# Nanobody replacements against a bacterial phosphatase-like domain

The target is a bacterial beta-lactamase hydrolase-like protein phosphatase-like domain-containing protein: MNIRKLDDNFSATAQIMPDQVKAVAAAGYRSIVCARPDNEEFGQPSFAEVARAAEAEGLQIVHIPVSGGLGEEQIIRFHQAWEEVPKPVLGYCRSGARAGSLYATLNK

The starting nanobody, numbered sequentially like the target: DVQLVESGGGLVQPGGSLRLSCAASGFTSSIRMESWFRQAPGKEREFIGAISTRSGRTYYAVSEKGRFTISRDNSKNTLYLQMNSLRPEDTAVYYCAALESVLIGGVLKFKIYWGQGTLVTVSS

The predicted pose of the binder on its target:
């Protein structure tokens, strides 16, 4: 995994496979944000598959799928999730860019 | 159990001001975001802005810069929308909403509660 740390509370990465979630927990992350819609790409694990692995490791997880641009609904859901989930948080999508964009709305 | 009731709508002249209220009851600690939306005839429902019930942080849709202000009176559990410099294009049914999060099996899910709406008509 190539994790990009943005600050002490948030990091972004590309698609997480279910078998990598144990390593995510071992790295000290407490929560995961998935910004990737299901079925974007052949061979993509579903959010449900990653969520099952997260539950097995005691991690919280939230799905805030972003298609195209970042809408107000996604921003509101991310802000509420941010107030609730334990930190540090690992965000992912296909490349991590959409997850990073959600995080950037906290400081605007 | 969660109830949201908007009030303060009515007829107002262009350039005028109006303050909408949203009285809330049945809130739990899991409701942490309240927001205003509006729906003009023949259009999709449009986000106006939101406020965190815990931090008081506000943010607004880009299209609403400078004319609308969201605030909350925690002692009355009431959300407000102050609308200034009203235009005919602001004619719509205005809704308040509350966003609840629920943790199910480690997954944080969202549930939205809507008020009934209050009509604002901006016309000379």
């Amino acid at each position: 995994m190539n994790i990009r740390k943005l600050d002490d509370n948030f990091s972004a990465t590309a698609q997480i496979m279910p078998d990598q979630v144990k390593a995510v927990a071992a790295a000290g992350y407490r929560s995961i944000v998935c910004a990737r819609p299901d079925n974007e790409e052949f061979g993509q694990p579903s959010f449900a598959e990653v969520a099952r692995a997260a539950e097995a490791e005691g991690l919280q997880i939230v799905h805030i799928p972003v298609s195209g641009g970042l809408g107000e609904e996604q921003i509101i859901r991310f802000h509420q999730a941010w107030e609730e989930v334990p930190k540090p948080v690992l965000g992912y999508c296909r490349s991590g860019a959409r997850a990073g964009s959600l995080y950037a709305t906290l400081n605007k | 159990d969660v109830q949201l009731v908007e009030s303060g709508g009515g007829l107002v002249q262009p350039g005028g001001s109006l303050r909408l209220s949203c009285a809330a009851s049945g809130f739990t600690s899991s409701i942490r975001m309240e927001s205003w939306f509006r729906q003009a005839p023949g259009k999709e429902r449009e986000f106006i802005g939101a406020i965190s019930t815990r931090s008081g942080r506000t943010y607004y849709a880009v299209s609403e810069k400078g004319r609308f202000t969201i605030s909350r009176d925690n002692s009355k559990n009431t959300l407000y929308l102050q609308m200034n410099s009203l235009r005919p294009e602001d004619t719509a049914v205005y809704y308040c909403a509350a966003l609840e999060s629920v943790l199910i099996g480690g997954v944080l899910k969202f549930k939205i509660y809507w008020g009934q709406g209050t009509l604002v008509t901006v016309s000379s």

All structures and outcomes here are computed, not measured.

## 1. p.Arg57Ser + p.Ser101Gln + p.Leu108Ile

Binder Arg57, Ser101 and Leu108 hydrogen-bond to target Leu106, Glu84 and Ile61, respectively. How does this mutant bind compared with the baseline, initially the starting design?

It is predicted to bind far more weakly. No reliable pose emerges to implicate any one replacement.

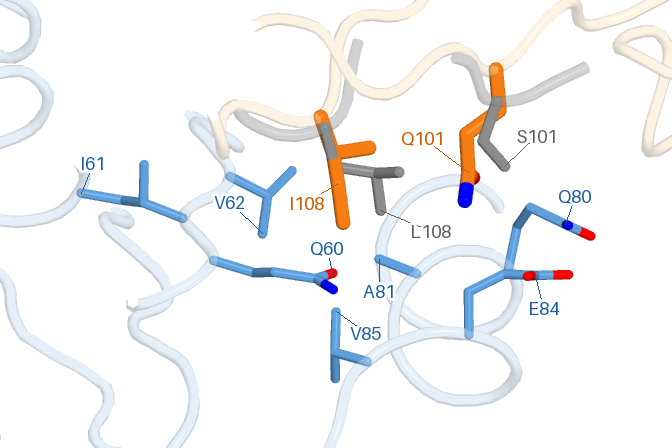
Replacements p.Leu108Ile + p.Ser101Gln near target Ile61 and Glu84, with old side chains gray, new ones orange and target residues blue. Dashes in these pictures mark polar contacts in a single prediction; the discussion ignores those that don't recur across predictions.

## 2. p.Leu99Arg + p.Leu108Pro + p.Phe110Lys

Binder Leu99, Leu108 and Phe110 together cover target Val62, Ile76, Arg77, Gln80 and Ala81. Is this mutant a weaker or stronger partner?

Much weaker, the prediction suggests. Its placement is uncertain, but positive charges probably suit this partly nonpolar patch poorly.

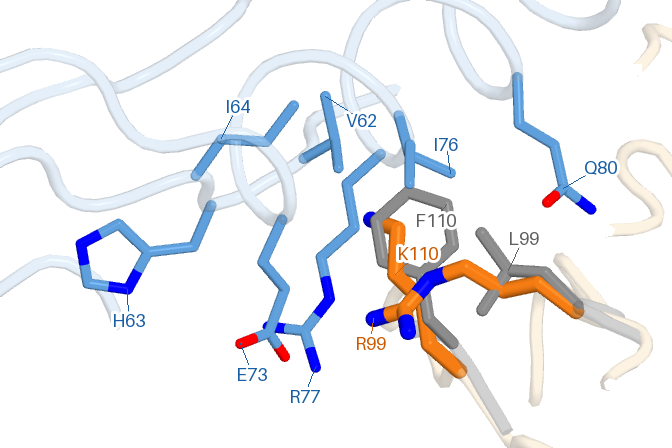
Replacements p.Phe110Lys + p.Leu99Arg, overlaid on the earlier pose, near target Arg77.

## 3. p.Gly105Tyr + p.Ile112Phe

Binder Gly105 grazes target Glu55, and Ile112 grazes target Glu73 and Arg77. Is this mutant a poorer binder?

No, it is predicted to bind better, and becomes the baseline. Tyr105 remains peripheral, while Phe112 rests against target Arg77, and binder Met33 and Ser101 gain contacts with target Gln80. Aromatic rings pair well with arginine, which may contribute, though neither replacement is tested alone.

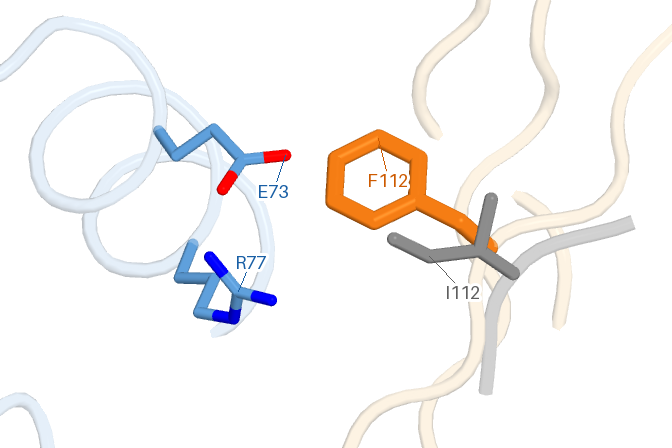
Replacement p.Ile112Phe near target Glu73 and Arg77.

## 4. p.Leu99Asn + p.Leu108Val

Binder Leu99 lies against target Ile76, Arg77 and Gln80, and Leu108 against target Val62 and Ala81. Do these replacements bring gain, loss or no real change?

A large predicted loss. No dependable pose results; the leucines may supply nonpolar bulk that asparagine and valine cannot match.

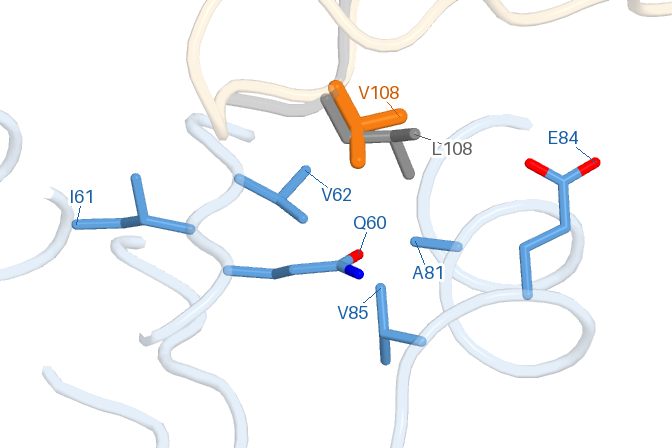
Replacement p.Leu108Val near target Val62 and Ala81.

## 5. p.Met33Ser + p.Tyr59Ile

Binder Met33, in CDR1, contacts target His79 and Gln80; Tyr59, in CDR2, contacts target Ile75, His79 and Lys108. How does this mutant compare?

It is expected to bind more weakly. Ser33 only brushes target Gln80, and Ile59 keeps just target His79. Thinner coverage of this helix is a plausible cause.

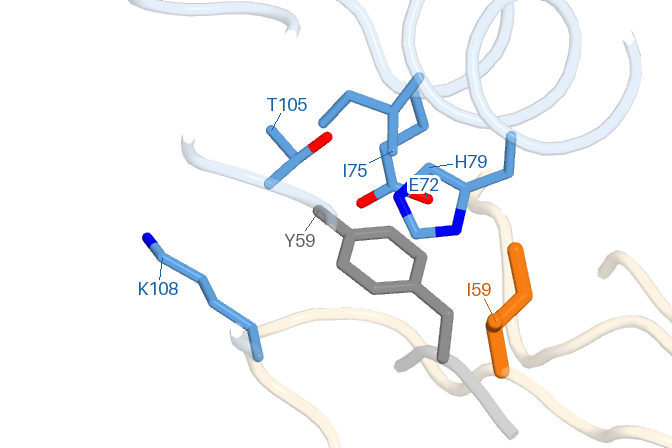
Replacement p.Tyr59Ile near target Ile75, His79 and Lys108.

## 6. p.Ser55Lys + p.Arg57Leu + p.Tyr59Ile

Binder Ser55 skims target Glu83, Arg57 hydrogen-bonds to target Leu106, and Tyr59 meets target Ile75, His79 and Lys108. Is this partner weaker or stronger?

Far weaker, as modelled. Lys55 and Leu57 make no lasting contact, and Ile59 reaches only target His79, suggesting that CDR2 loses much of its hold.

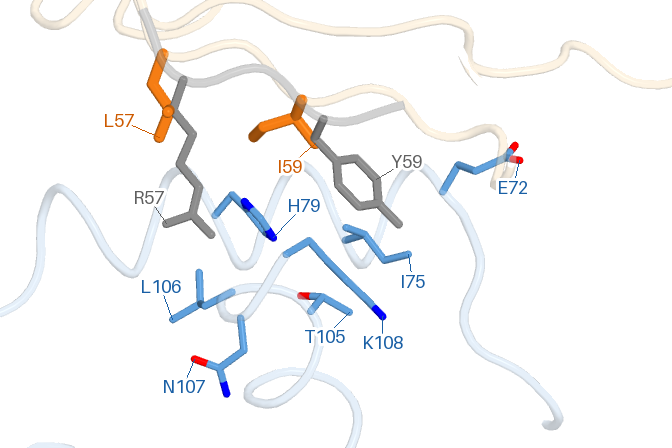
Replacements p.Tyr59Ile + p.Arg57Leu near target His79 and Leu106.

## 7. p.Tyr105Ser + p.Leu108Pro

Binder Tyr105 hardly reaches target Glu55, while Leu108 pairs backbones with target Ile61. Is this mutant a poorer binder?

Yes, much poorer in the prediction, with no trustworthy pose. Proline lacks an amide hydrogen and may disrupt pairing with the target's strand.

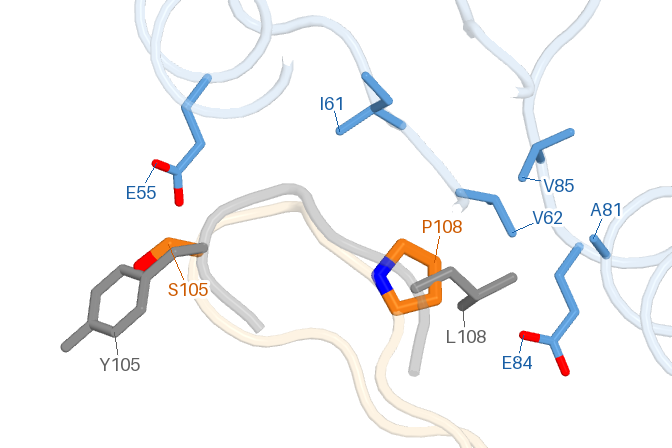
Replacements p.Leu108Pro + p.Tyr105Ser near target Ile61 and Glu55.

## 8. p.Ser55Ile + p.Tyr105Glu

Binder Ser55 and Tyr105 lightly touch target Glu83 and Glu55, respectively. Say both are replaced: gain, loss or no real change?

A large computed loss. Ile55 presses against target Glu83, Glu105 approaches target Glu55, and hydrogen bonds elsewhere disappear. Like-charge repulsion and a nonpolar group beside a carboxylate may both hurt.

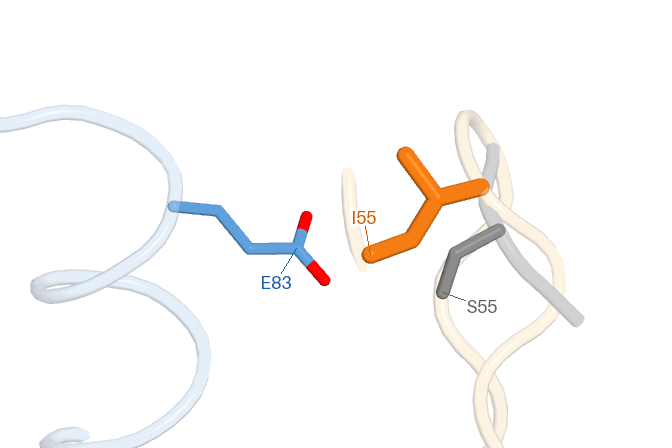
Replacement p.Ser55Ile near target Glu83.

## 9. p.Met33Val + p.Ser52Tyr + p.Gly106Arg

Binder Met33 contacts target His79 and Gln80, Ser52 hydrogen-bonds to target Glu83, and Gly106 pairs backbones with target Ile61. How does this mutant compare?

It is predicted to bind more tightly, and becomes the baseline. Val33 meets target Ile76 and Gln80, while Tyr52 covers target His79, Gln80 and Glu83. Arg106 keeps the backbone pairing, lies along target Glu55, Gly58 and Leu59, and hydrogen-bonds to that glycine's backbone. The larger side chains probably reach unused surface, though credit cannot be divided.

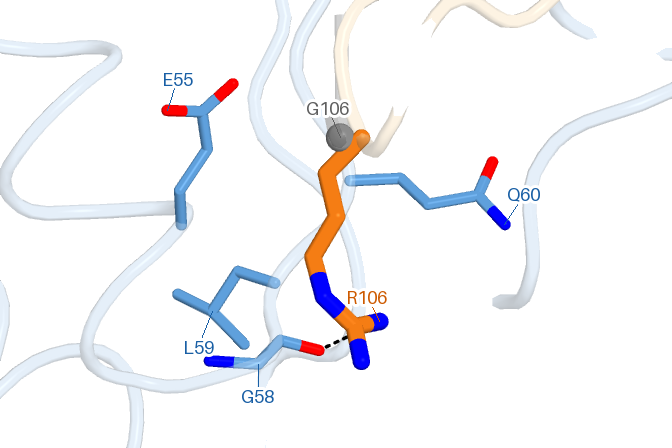
Replacement p.Gly106Arg near target Glu55, Gly58 and Leu59.

## 10. p.Tyr52Asn + p.Val107Ala

Binder Tyr52 covers target His79, Gln80 and Glu83; Val107 sits against target Phe47 and Ile61. Is this partner weaker or stronger?

Much weaker, by prediction. The pose is unresolved, but shrinking both side chains plausibly removes packing on helix and strand alike.

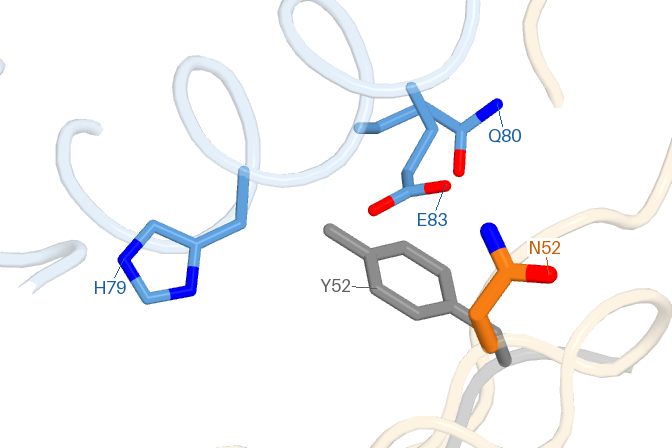
Replacement p.Tyr52Asn near target His79, Gln80 and Glu83.

## 11. p.Tyr59Asp + p.Phe112Leu

Binder Tyr59 now touches only target His79, while Phe112 contacts target Glu73, Ile76 and Arg77. Is this mutant a poorer binder?

No, its computed binding is better, making it the baseline. Asp59 hydrogen-bonds to target His79, Leu112 retains target Glu73, and Ser101 regains target Gln80. A polar partner for histidine may outweigh the lost packing, though the replacements act together.

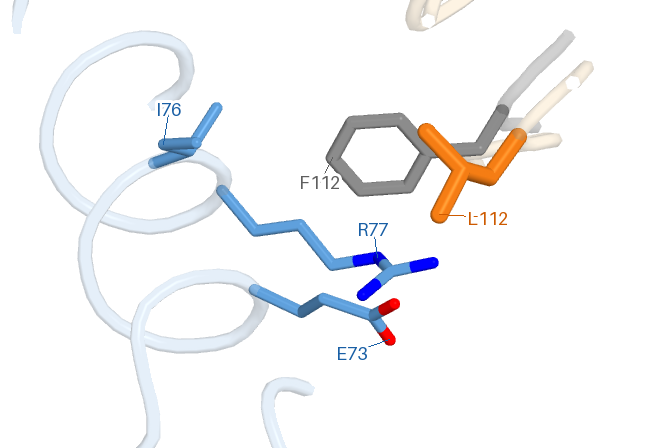
Replacement p.Phe112Leu near target Glu73, Ile76 and Arg77.

## 12. p.Val107Ile + p.Leu108Asp

Binder Val107 contacts target Phe47, Glu55 and Ile61; Leu108 contacts target Ile61, Val62 and Ala81. With both replaced, is there gain, loss or no real change?

A large predicted loss. The pose shifts, Ile107 moves onto target Val62, and Asp108 has no stable contact. A carboxylate probably cannot settle into leucine's nonpolar site.

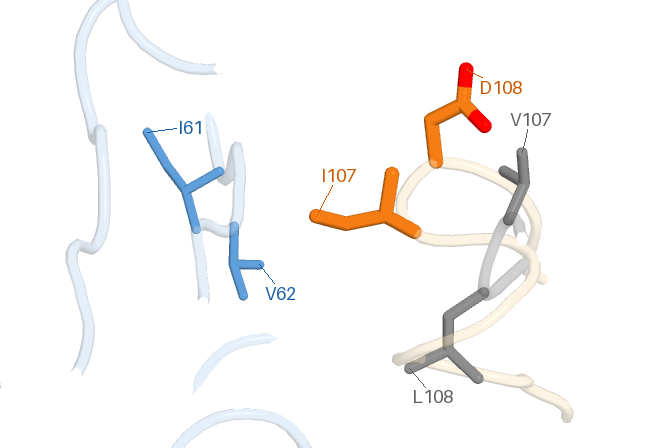
Replacements p.Val107Ile + p.Leu108Asp near target Ile61 and Val62, with the old binder overlaid on the new pose.

## 13. p.Leu99Ser + p.Leu112His

Binder Leu99 rests on target Arg77, and Leu112 on target Glu73. How does this mutant compare?

It is expected to bind far more weakly. Ser99 meets target Gln80; His112 hydrogen-bonds to target Glu73 and touches target Ile76 and Arg77. However, binder Val33 and Phe47 leave target Ile76, so lost nonpolar packing may outweigh the new contacts.

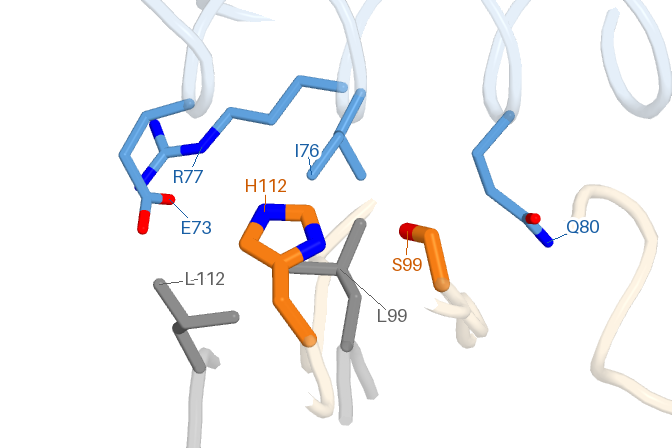
Replacements p.Leu112His + p.Leu99Ser near target Glu73, Arg77 and Gln80.

## 14. p.Val33Ile + p.Ser55Asp + p.Arg106Ile

Binder Val33 contacts target Ile76 and Gln80, while Ser55 and Arg106 hydrogen-bond to target Glu83 and Gly58, respectively. Is this partner weaker or stronger?

Far weaker in the model, without a credible pose. Adding negative charge and removing positive charge near target glutamates may both be costly.

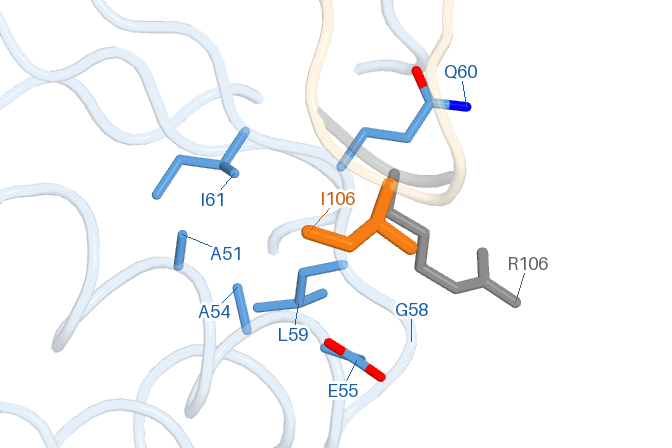
Replacement p.Arg106Ile near target Glu55 and Gly58.

## 15. p.Tyr52Leu + p.Arg106Trp + p.Val107Tyr

Binder Tyr52 lies around target Gln80, Arg106 along target Glu55 and Gly58, and Val107 against target Phe47 and Ile61. Is this mutant a poorer binder?

Yes, it is predicted to be much poorer. Adjacent bulky rings might crowd the strand pairing, but no reliable structure confirms this.

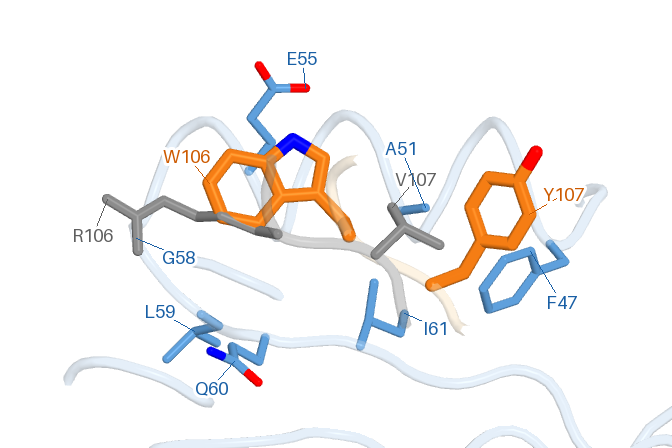
Replacements p.Arg106Trp + p.Val107Tyr near target Phe47, Glu55 and Ile61.

## 16. p.Ser101Glu + p.Leu108Glu

Binder Ser101 touches target Gln80, and Leu108 covers target Val62 and Ala81. Say both become glutamate: gain, loss or no real change?

A large modelled loss, with placement uncertain. Glu101 may repel target Glu84, while Glu108 would bring charge into a nonpolar site.

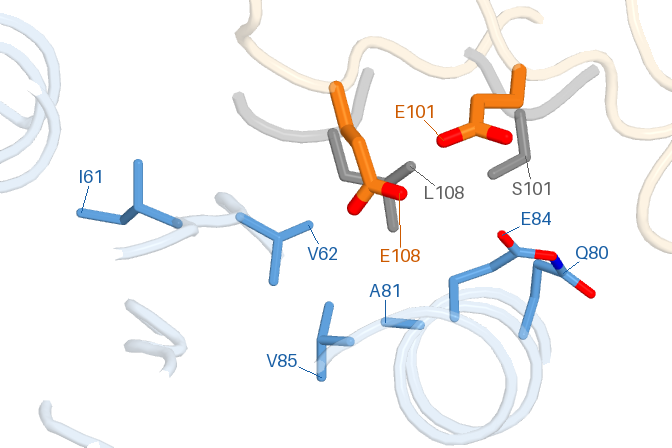
Replacements p.Leu108Glu + p.Ser101Glu, overlaid on the earlier pose, near target Val62 and Glu84.

## 17. p.Tyr52Ser + p.Arg106Tyr

Binder Tyr52 spans target His79, Gln80 and Glu83; Arg106 follows target Glu55, Gly58 and Leu59. How does this mutant compare?

Predicted binding is far weaker, and no convincing pose appears. Earlier baselines accommodate Ser52, so suspicion leans toward Tyr106, which lacks arginine's charge and flexibility.

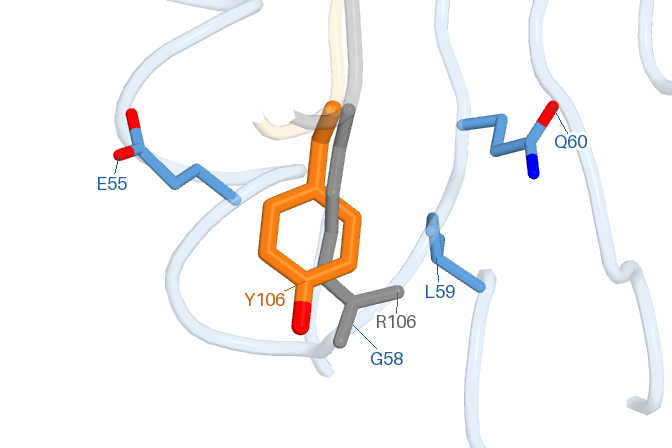
Replacement p.Arg106Tyr near target Glu55, Gly58 and Leu59.

## 18. p.Arg32Lys + p.Tyr52Phe

Binder Arg32 touches target Gln80 and forms a salt bridge with target Glu84; Tyr52 covers target His79, Gln80 and Glu83. Is this partner weaker or stronger?

Weaker, the prediction suggests. Lys32 preserves arginine's contacts, but Phe52 trades target Glu83 for Ile76. Binder Arg57 and Asp59 lose their links to target Glu83 and His79. Tyrosine's hydroxyl may support this polar network, though lysine could also matter.

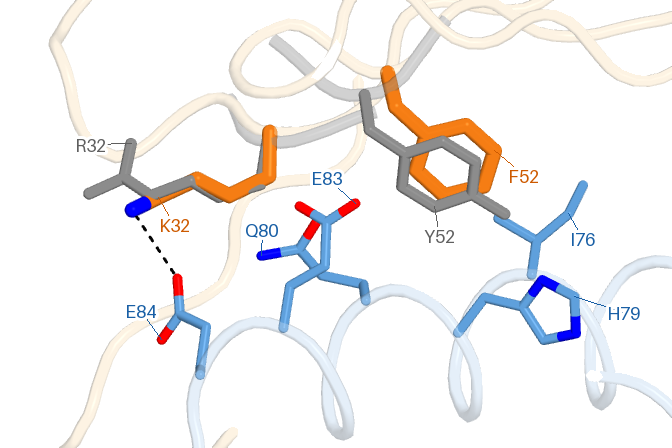
Replacements p.Tyr52Phe + p.Arg32Lys near target His79, Glu83 and Glu84.

## What this target wants

The best design is mutant 11, predicted to bind far better than the start. It carries p.Met33Val + p.Ser52Tyr + p.Tyr59Asp + p.Gly105Tyr + p.Gly106Arg + p.Ile112Leu.

Its sequence: DVQLVESGGGLVQPGGSLRLSCAASGFTSSIRVESWFRQAPGKEREFIGAIYTRSGRTDYAVSEKGRFTISRDNSKNTLYLQMNSLRPEDTAVYYCAALESVLIYRVLKFKLYWGQGTLVTVSS

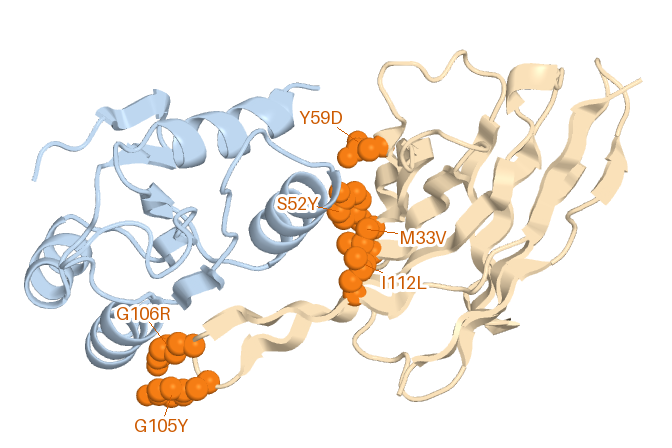
The final complex, with the target pale blue, the binder pale orange and side chains differing from the start as orange spheres.

The predictions favor a CDR3 that pairs backbones with target Ile61 through binder positions 106 and 108. They favor arginine at 106, beside target Glu55, and nonpolar packing from binder Leu99, Val107, Leu108 and Phe110, with leucine or phenylalanine at 112.

Along the target helix from Glu72 to Glu84, they favor nonpolar binder Val33 and Phe47 and aromatic Tyr52, surrounded by matched polar groups: Arg32 and Arg54 for target Glu84, Ser55 and Arg57 for target Glu83, Arg45 for target Glu73, and Asp59 for target His79.

They disfavor acidic residues beside target glutamates, polar replacements for binder Leu99, and every tested replacement of binder Val107, Leu108 or Arg106. Because each mutant combines replacements, these preferences for individual positions remain inferences.